# Mutating a nanobody against a bacterial DUF721 protein

The target is a bacterial protein containing a DUF721 domain. Its binding site is mostly helical and mixes hydrophobic side chains with charged ones, chiefly glutamates.

Target sequence: MDKNKPKPIGEILNNVLKKVGVYENFKIQSNWEQIVGKEIASVTDPLLIESGTIEIRVKNTIWKRELDSMSDAIIKEINVFLGKKIVNKIVFKIGLRRRRT

Starting nanobody, the binder: QVQLVESGGGLVQAEGSLRLSCLVSGDIVFIYPMGWYRQAPGKQREFVARISISGRTEYADSVRGRFTISKDNSKKTLYLQMGSLQPEDTAVYYCRLESSNSYWGQGTQVTVSS

This is the structural model for those sequences.
Amino acid sequence: MDKNKPKPIGEILNNVLKKVGVYENFKIQSNWEQIVGKEIASVTDPLLIESGTIEIRVKNTIWKRELDSMSDAIIKEINVFLGKKIVNKIVFKIGLRRRRT
Amino acid sequence: QVQLVESGGGLVQAEGSLRLSCLVSGDIVFIYPMGWYRQAPGKQREFVARISISGRTEYADSVRGRFTISKDNSKKTLYLQMGSLQPEDTAVYYCRLESSNSYWGQGTQVTVSS
Repeated sequence: MDKNKPKPIGEILNNVLKKVGVYENFKIQSNWEQIVGKEIASVTDPLLIESGTIEIRVKNTIWKRELDSMSDAIIKEINVFLGKKIVNKIVFKIGLRRRRT
Repeated sequence: QVQLVESGGGLVQAEGSLRLSCLVSGDIVFIYPMGWYRQAPGKQREFVARISISGRTEYADSVRGRFTISKDNSKKTLYLQMGSLQPEDTAVYYCRLESSNSYWGQGTQVTVSS
């Protein structure tokens, strides 16, 4: 009985990843050290891009202040890596979401 | 508190080479974009070279292919390797640390004789 077959799981997953920002989020998270360098990467975690804003978790308030003073430079590195202007704003929040080793 | 000190300037013959250094001292993490600027007598300060936080480089057209910017994070030092120097490269060269507060060094004189 041929009925409306559900799409393969791989195709559904691929379609979700193609939504605005999903591919870019994955690429940024997977290549974060290459994008911002070892020192910044060791004290930050990039989260999601939504409507041109990327949320970045930061180790503490001291690092947040330092990185706020160079937000434009960080945005430029992200967009150069992506090959297109996706990010135009950063929101820094205290509290790393995961540990890097 | 943050201090940038340039060194390595001097007198050199045309077609010669110099290596400028900029030591960053003070209570600061060496993560900012940095650059070199220069000012010839009677002229405005102009961009020479920049290195981004990831290490990407950018050059003024007048120096592209002749100058190389680099940095050594362990020594907190920015470099400018200047080759094929010409009299028009004569200027005071300034190191800049690019943050919202923007810090400058006092400059080092480079003089290229014919």

Residues are numbered sequentially along each chain, without an antibody numbering scheme. However plausible they look, all structures and binding effects here are computed, not measured. Each candidate carries mutations in the binder and is compared with its parent, the best design so far.

## Arginine 56 to leucine

Q: In CDR2, Arg56 forms a salt bridge with target Glu77 and rests on Val80, but lies near the like-charged Lys76. What happens with leucine?

A: The candidate comes out behind in the prediction. Leu56 only grazes target Val80. Although binder Ile53 gains a backbone hydrogen bond to Glu77, losing the salt bridge probably costs more than relieving the repulsion saves.

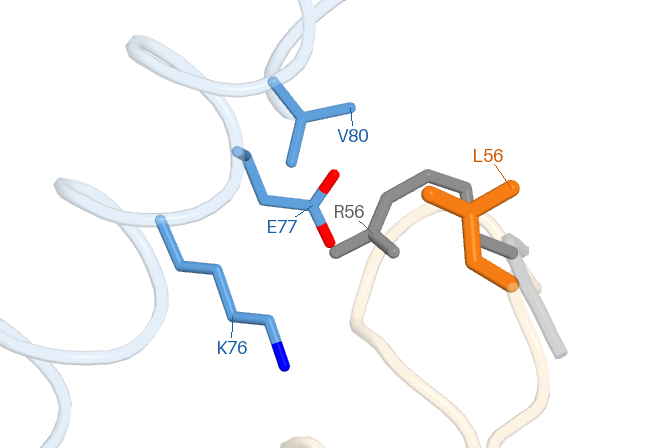
Arginine 56 to leucine beside target Lys76, Glu77 and Val80, with the old side chain gray, the new one orange and target residues blue. In every panel, a dashed line is a polar contact in that particular model; only those that persist from model to model count as bonds in the text.

## Phenylalanine 30 to lysine

Q: Phe30 in CDR1 just brushes target Glu39. How does lysine compare?

A: It comes out about level in the prediction, so the parent stays. Lys30 makes a salt bridge with Glu39, while binder Val29 loses contact with target Trp63. The gain and loss may cancel.

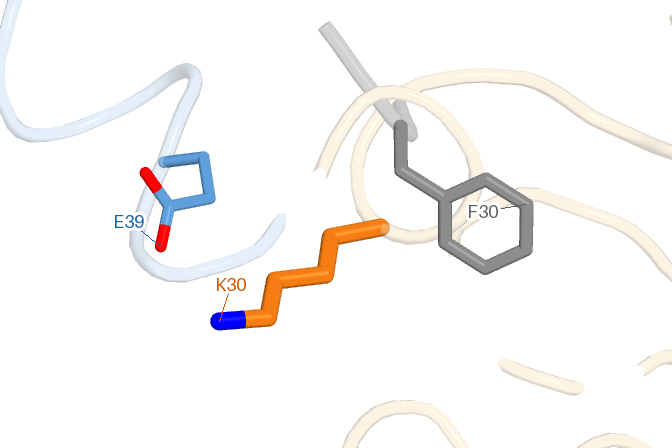
Phenylalanine 30 to lysine, with target Glu39.

## Isoleucine 53 to tyrosine

Q: Ile53 in CDR2 nestles among target Val36, Met70, Ile74 and Glu77. What does tyrosine do there?

A: In the prediction it comes out behind. The complex cannot be modelled reliably, so its contacts are unknown. The ring may be too large for this mostly hydrophobic hollow.

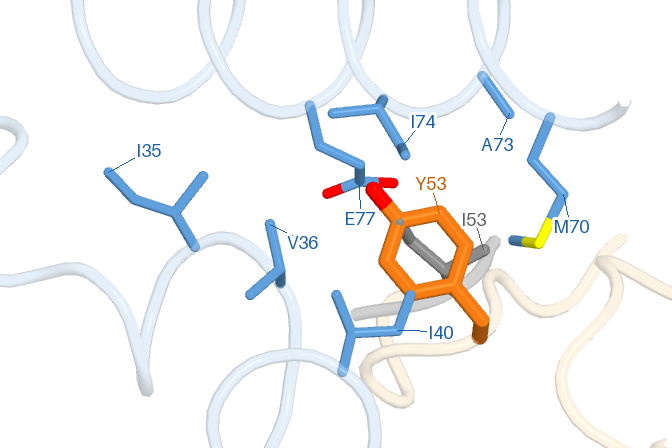
Isoleucine 53 to tyrosine, amid target Val36, Met70, Ile74 and Glu77.

## Arginine 56 to asparagine

Q: How does asparagine fare in place of Arg56, which pairs with target Glu77 and leans on Val80?

A: This candidate comes out behind in the prediction. Asn56 scarcely reaches either residue, though binder Ile53 again gains a backbone hydrogen bond to Glu77. Taken with leucine, this suggests that the position needs arginine's reach and charge.

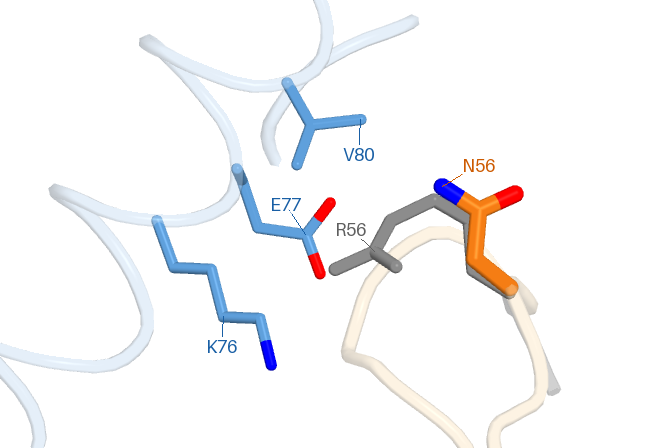
Asparagine replacing arginine 56, near target Lys76, Glu77 and Val80.

## Serine 52 to asparagine

Q: Ser52 in CDR2 hydrogen-bonds to target Glu77. What follows when it becomes asparagine?

A: The candidate comes out far ahead in the prediction and becomes the parent. Asn52 lies against Glu77 without that hydrogen bond, and binder Ser54 now presses against the glutamate too. A snugger fit around Glu77 may be the reason, though the contacts change little for so large a gain.

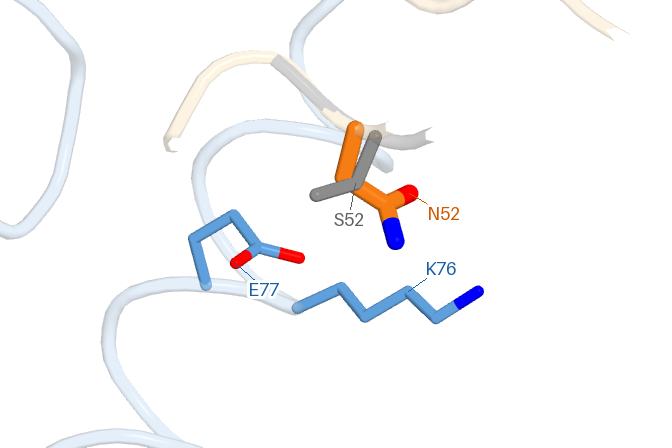
Serine 52 to asparagine, with target Lys76 and Glu77.

## Tyrosine 32 to phenylalanine

Q: Tyr32 in CDR1 hydrogen-bonds to target Glu66 and covers Met70. What is the effect of removing its hydroxyl?

A: Phenylalanine comes out behind in the prediction. The ring still covers Met70, so the missing hydrogen bond to Glu66 is the likely cause.

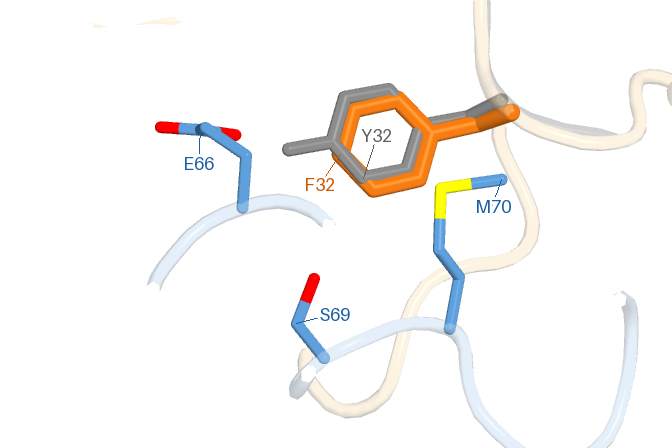
Tyrosine 32 to phenylalanine, beside target Glu66, Ser69 and Met70.

## Isoleucine 28 to phenylalanine, proline 33 to valine, serine 54 to glycine

Q: In CDR1, Ile28 has no lasting target contact and Pro33 sits against target Ala73. In CDR2, Ser54 touches and hydrogen-bonds to target Glu77. How do these three mutations fare together?

A: They come out ahead in the prediction, and all pass into the new parent. Phe28 settles against target Ile62, Trp63 and Glu66. Val33 only skims target Met70 and Ala73, as Gly54 does the target stretch from Gln34 to Gly37.

Binder Asn73 gains a hydrogen bond to target Glu39, and binder Ser99 meets target Ser69, while binder Val29 and Ile31 let go of target Trp63 and Glu39, respectively. The new aromatic contact could help, but this candidate cannot separate the three effects.

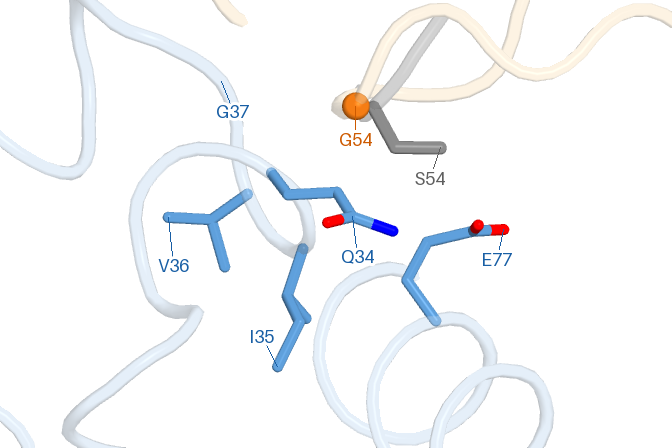
Serine 54 to glycine, with target Gln34 through Gly37 and Glu77.

## Arginine 50 to leucine, serine 99 to threonine, serine 100 to lysine

Q: Arg50 in CDR2 lies near the like-charged target Lys76. In CDR3, Ser99 and Ser100 both touch target Ser69, and Ser100 adds a hydrogen bond between the backbones. What comes of changing all three?

A: The combination comes out behind in the prediction. Leu50 and Thr99 make no lasting contact, and Lys100 touches Ser69 without the backbone bond. A looser hold on Ser69 may outweigh any relief of repulsion, but no single mutation can be blamed.

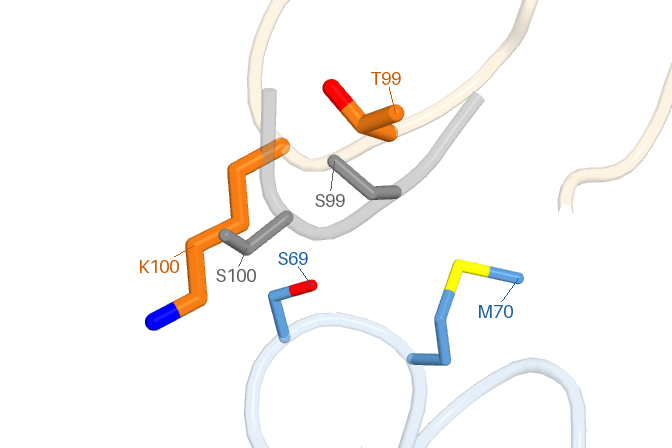
Serine 100 to lysine and serine 99 to threonine, near target Ser69 and Met70.

## Serine 102 to glycine

Q: Ser102 in CDR3 makes no consistent contact with the target. What does glycine change?

A: It comes out behind the parent in the prediction. Gly102 has no steady partner either. Binder Ile31 gains contact with target Glu66, but binder Ser99 leaves target Ser69, perhaps because glycine makes the loop more flexible.

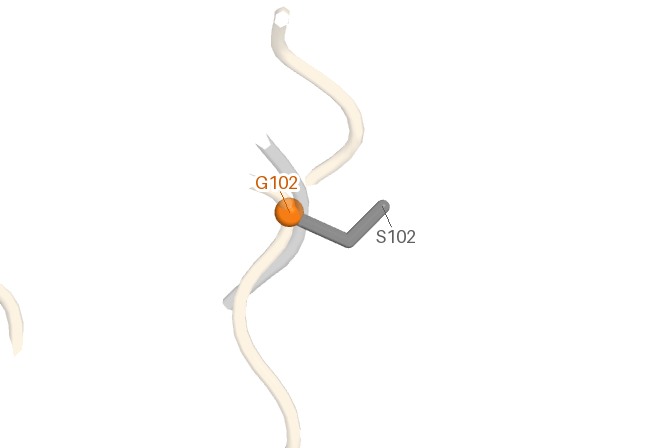
Serine 102 to glycine, with no target residue near enough to draw.

## Tyrosine 32 to asparagine

Q: What if asparagine replaces Tyr32, the partner of target Glu66 and Met70?

A: In the prediction, the candidate comes out behind. Asn32 hardly touches Met70 and makes no bond to Glu66, probably because it is too short. Binder Ile31 and Ile53 gain contact with target Glu39 and Met70, respectively, but binder Asn73 loses its bond to Glu39 and Ser99 slips off target Ser69.

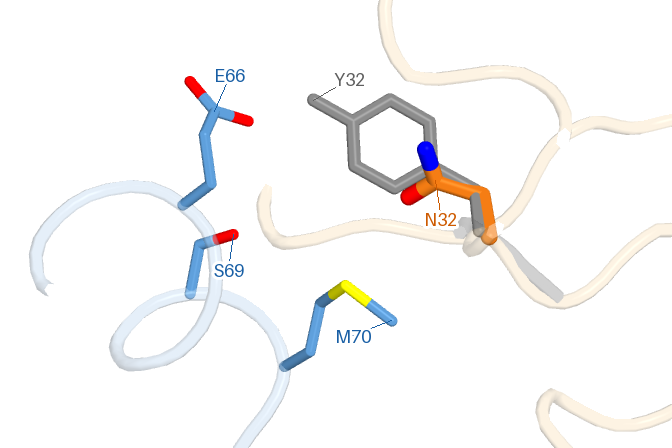
Asparagine replacing tyrosine 32, near target Glu66, Ser69 and Met70.

## Tyrosine 32 to isoleucine

Q: And with isoleucine where Tyr32 meets target Glu66 and Met70?

A: This one comes out far behind in the prediction. Ile32 merely grazes Met70, although binder Ile53 now contacts it. Binder Phe28 loses target Trp63 and Glu66, and Ser99 loses target Ser69. With neither ring nor hydroxyl, the branched side chain seems to unsettle the surrounding interface.

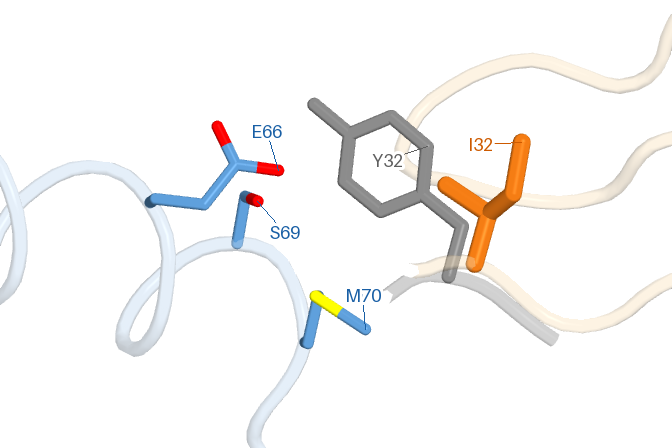
Isoleucine replacing tyrosine 32, near target Glu66, Ser69 and Met70.

## Glutamate 98 to aspartate

Q: Glu98 in CDR3 lightly touches target Met70. How does the shorter aspartate do?

A: It comes out behind in the prediction. Asp98 makes no lasting contact. Binder Ile53 picks up Met70, but Ser99 and Ser100 both leave target Ser69, and the backbone hydrogen bond goes with them. Glutamate's length may help keep CDR3 in position.

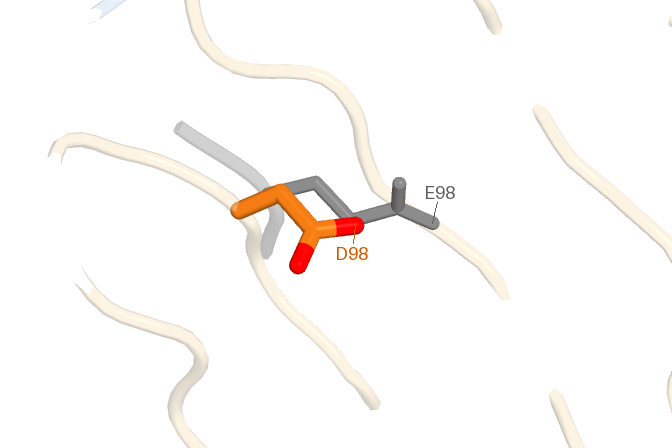
Glutamate 98 to aspartate, with no target residue within drawing range.

## Glycine 54 to serine

Q: Gly54 sits loosely beside target Gln34, Ile35, Val36 and Gly37. What happens when the original serine returns?

A: Serine comes out ahead in the prediction, making this the parent. Ser54 fits against target Ile35 and Glu77 and hydrogen-bonds to the glutamate, which probably explains the gain. The earlier triple mutation therefore seems to have owed its advantage to Phe28, Val33 or both.

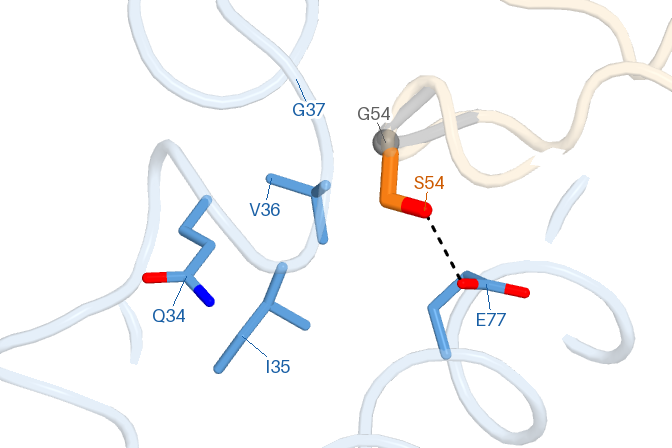
Glycine 54 to serine, with target Gln34 through Gly37 and Glu77.

## Serine 54 to isoleucine

Q: Ser54 now touches target Ile35 and hydrogen-bonds to Glu77. How does isoleucine compare?

A: The candidate comes out far behind in the prediction. Ile54 contacts target Val36 instead. Binder Asn52 trades its close fit against Glu77 for a hydrogen bond, and binder Arg50 and Arg56 no longer sit near target Lys76. A bulky group with no hydroxyl appears to displace CDR2.

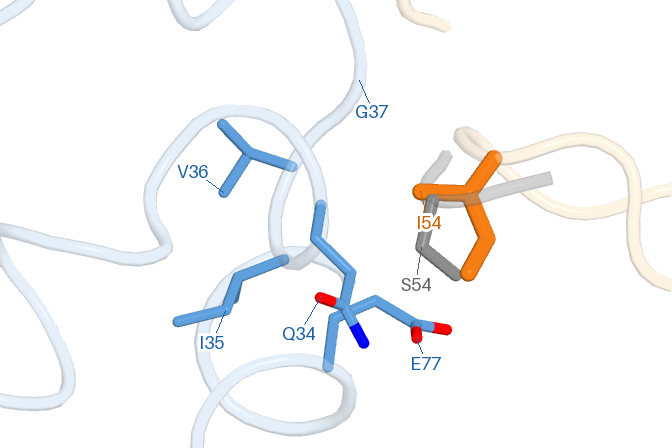
Serine 54 to isoleucine, beside target Ile35, Val36 and Glu77.

## Valine 33 to leucine, arginine 56 to tryptophan, serine 99 to arginine

Q: Val33 skims target Met70 and Ala73, Arg56 pairs with target Glu77 and rests on Val80, and Ser99 touches target Ser69. What do larger side chains at all three do?

A: Together they come out far behind in the prediction, and no trustworthy bound arrangement emerges. Crowding and the removal of Arg56's salt bridge are plausible causes, but the individual effects are unknown.

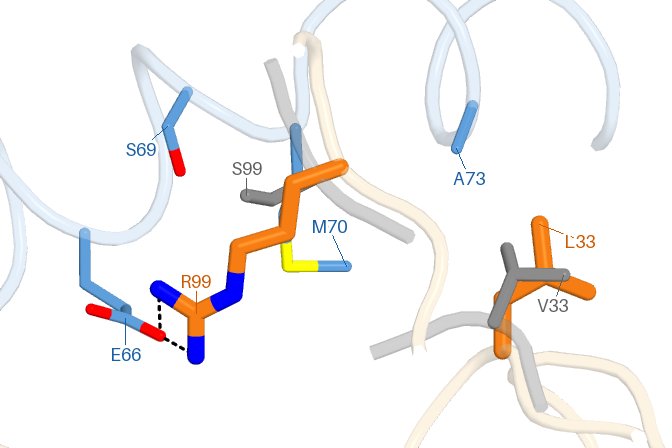
Serine 99 to arginine and valine 33 to leucine, near target Glu66, Ser69, Met70 and Ala73.

## Serine 54 to methionine

Q: How does flexible methionine fare in place of Ser54, which sits against target Ile35 and Glu77?

A: In the prediction it comes out far behind. Met54 spreads over target Gln34 to Gly37 and Glu77 but loses serine's hydrogen bond. Binder Asn52 again swaps its fit against Glu77 for a hydrogen bond, Ile53 loses target Val36, and Arg50 is no longer near target Lys76. The broader contact probably comes at the cost of shifting the loop.

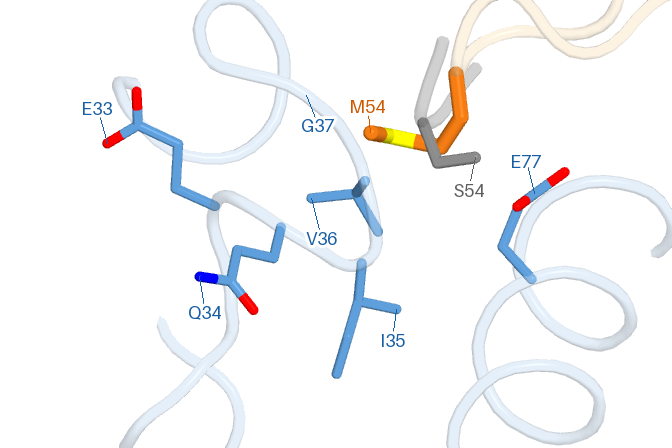
Serine 54 to methionine, with target Glu33 through Gly37 and Glu77.

## Isoleucine 53 to alanine

Q: In this parent, Ile53 lies among target Val36, Ile40, Ala73, Ile74 and Glu77. What does alanine do there?

A: Alanine comes out behind in the prediction. It only brushes target Val36, Gly37 and Ile40, probably leaving the hollow underfilled. Binder Ser54 abandons target Ile35 and Glu77 for Val36, while Asn52 gains a hydrogen bond to Glu77.

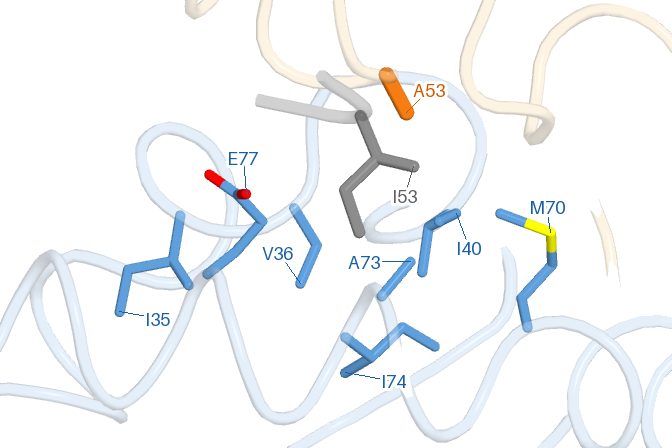
Isoleucine 53 to alanine, amid target Val36, Ile40, Ala73, Ile74 and Glu77.

## The resulting design and what the target favors

The best design carries isoleucine 28 to phenylalanine, proline 33 to valine and serine 52 to asparagine, with serine restored at position 54. It comes out far ahead of the start in the prediction, with a confidently modelled interface.

Final sequence: QVQLVESGGGLVQAEGSLRLSCLVSGDFVFIYVMGWYRQAPGKQREFVARINISGRTEYADSVRGRFTISKDNSKKTLYLQMGSLQPEDTAVYYCRLESSNSYWGQGTQVTVSS

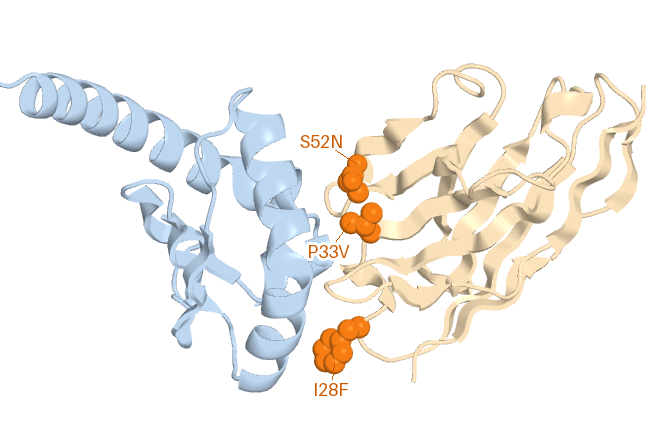
The whole final complex, with the target pale blue, the binder pale orange and side chains that differ from the start as orange spheres.

In CDR2, the predictions favor surrounding target Glu77 with a close-fitting Asn52, a small hydrogen-bonding Ser54 and a long, positive Arg56. Binder Ile53 supplies a medium-sized hydrophobic group for the hollow beside target Val36, Ile40 and Ile74. Binder Glu58 pairs with target Lys76, though it is never varied.

In CDR1, they favor Tyr32, with its ring on target Met70 and its hydroxyl at Glu66. Binder Phe28 and Ile31 cover the patch around target Trp63, although Phe28's benefit is never separated from Val33's. In CDR3, keeping Glu98 and Ser102 appears to help hold the loop against target Ser69.

The predictions argue against bulky hydrophobic groups at binder position 54, a much larger or smaller residue at 53, and giving up either Tyr32's hydroxyl or Arg56's salt bridge.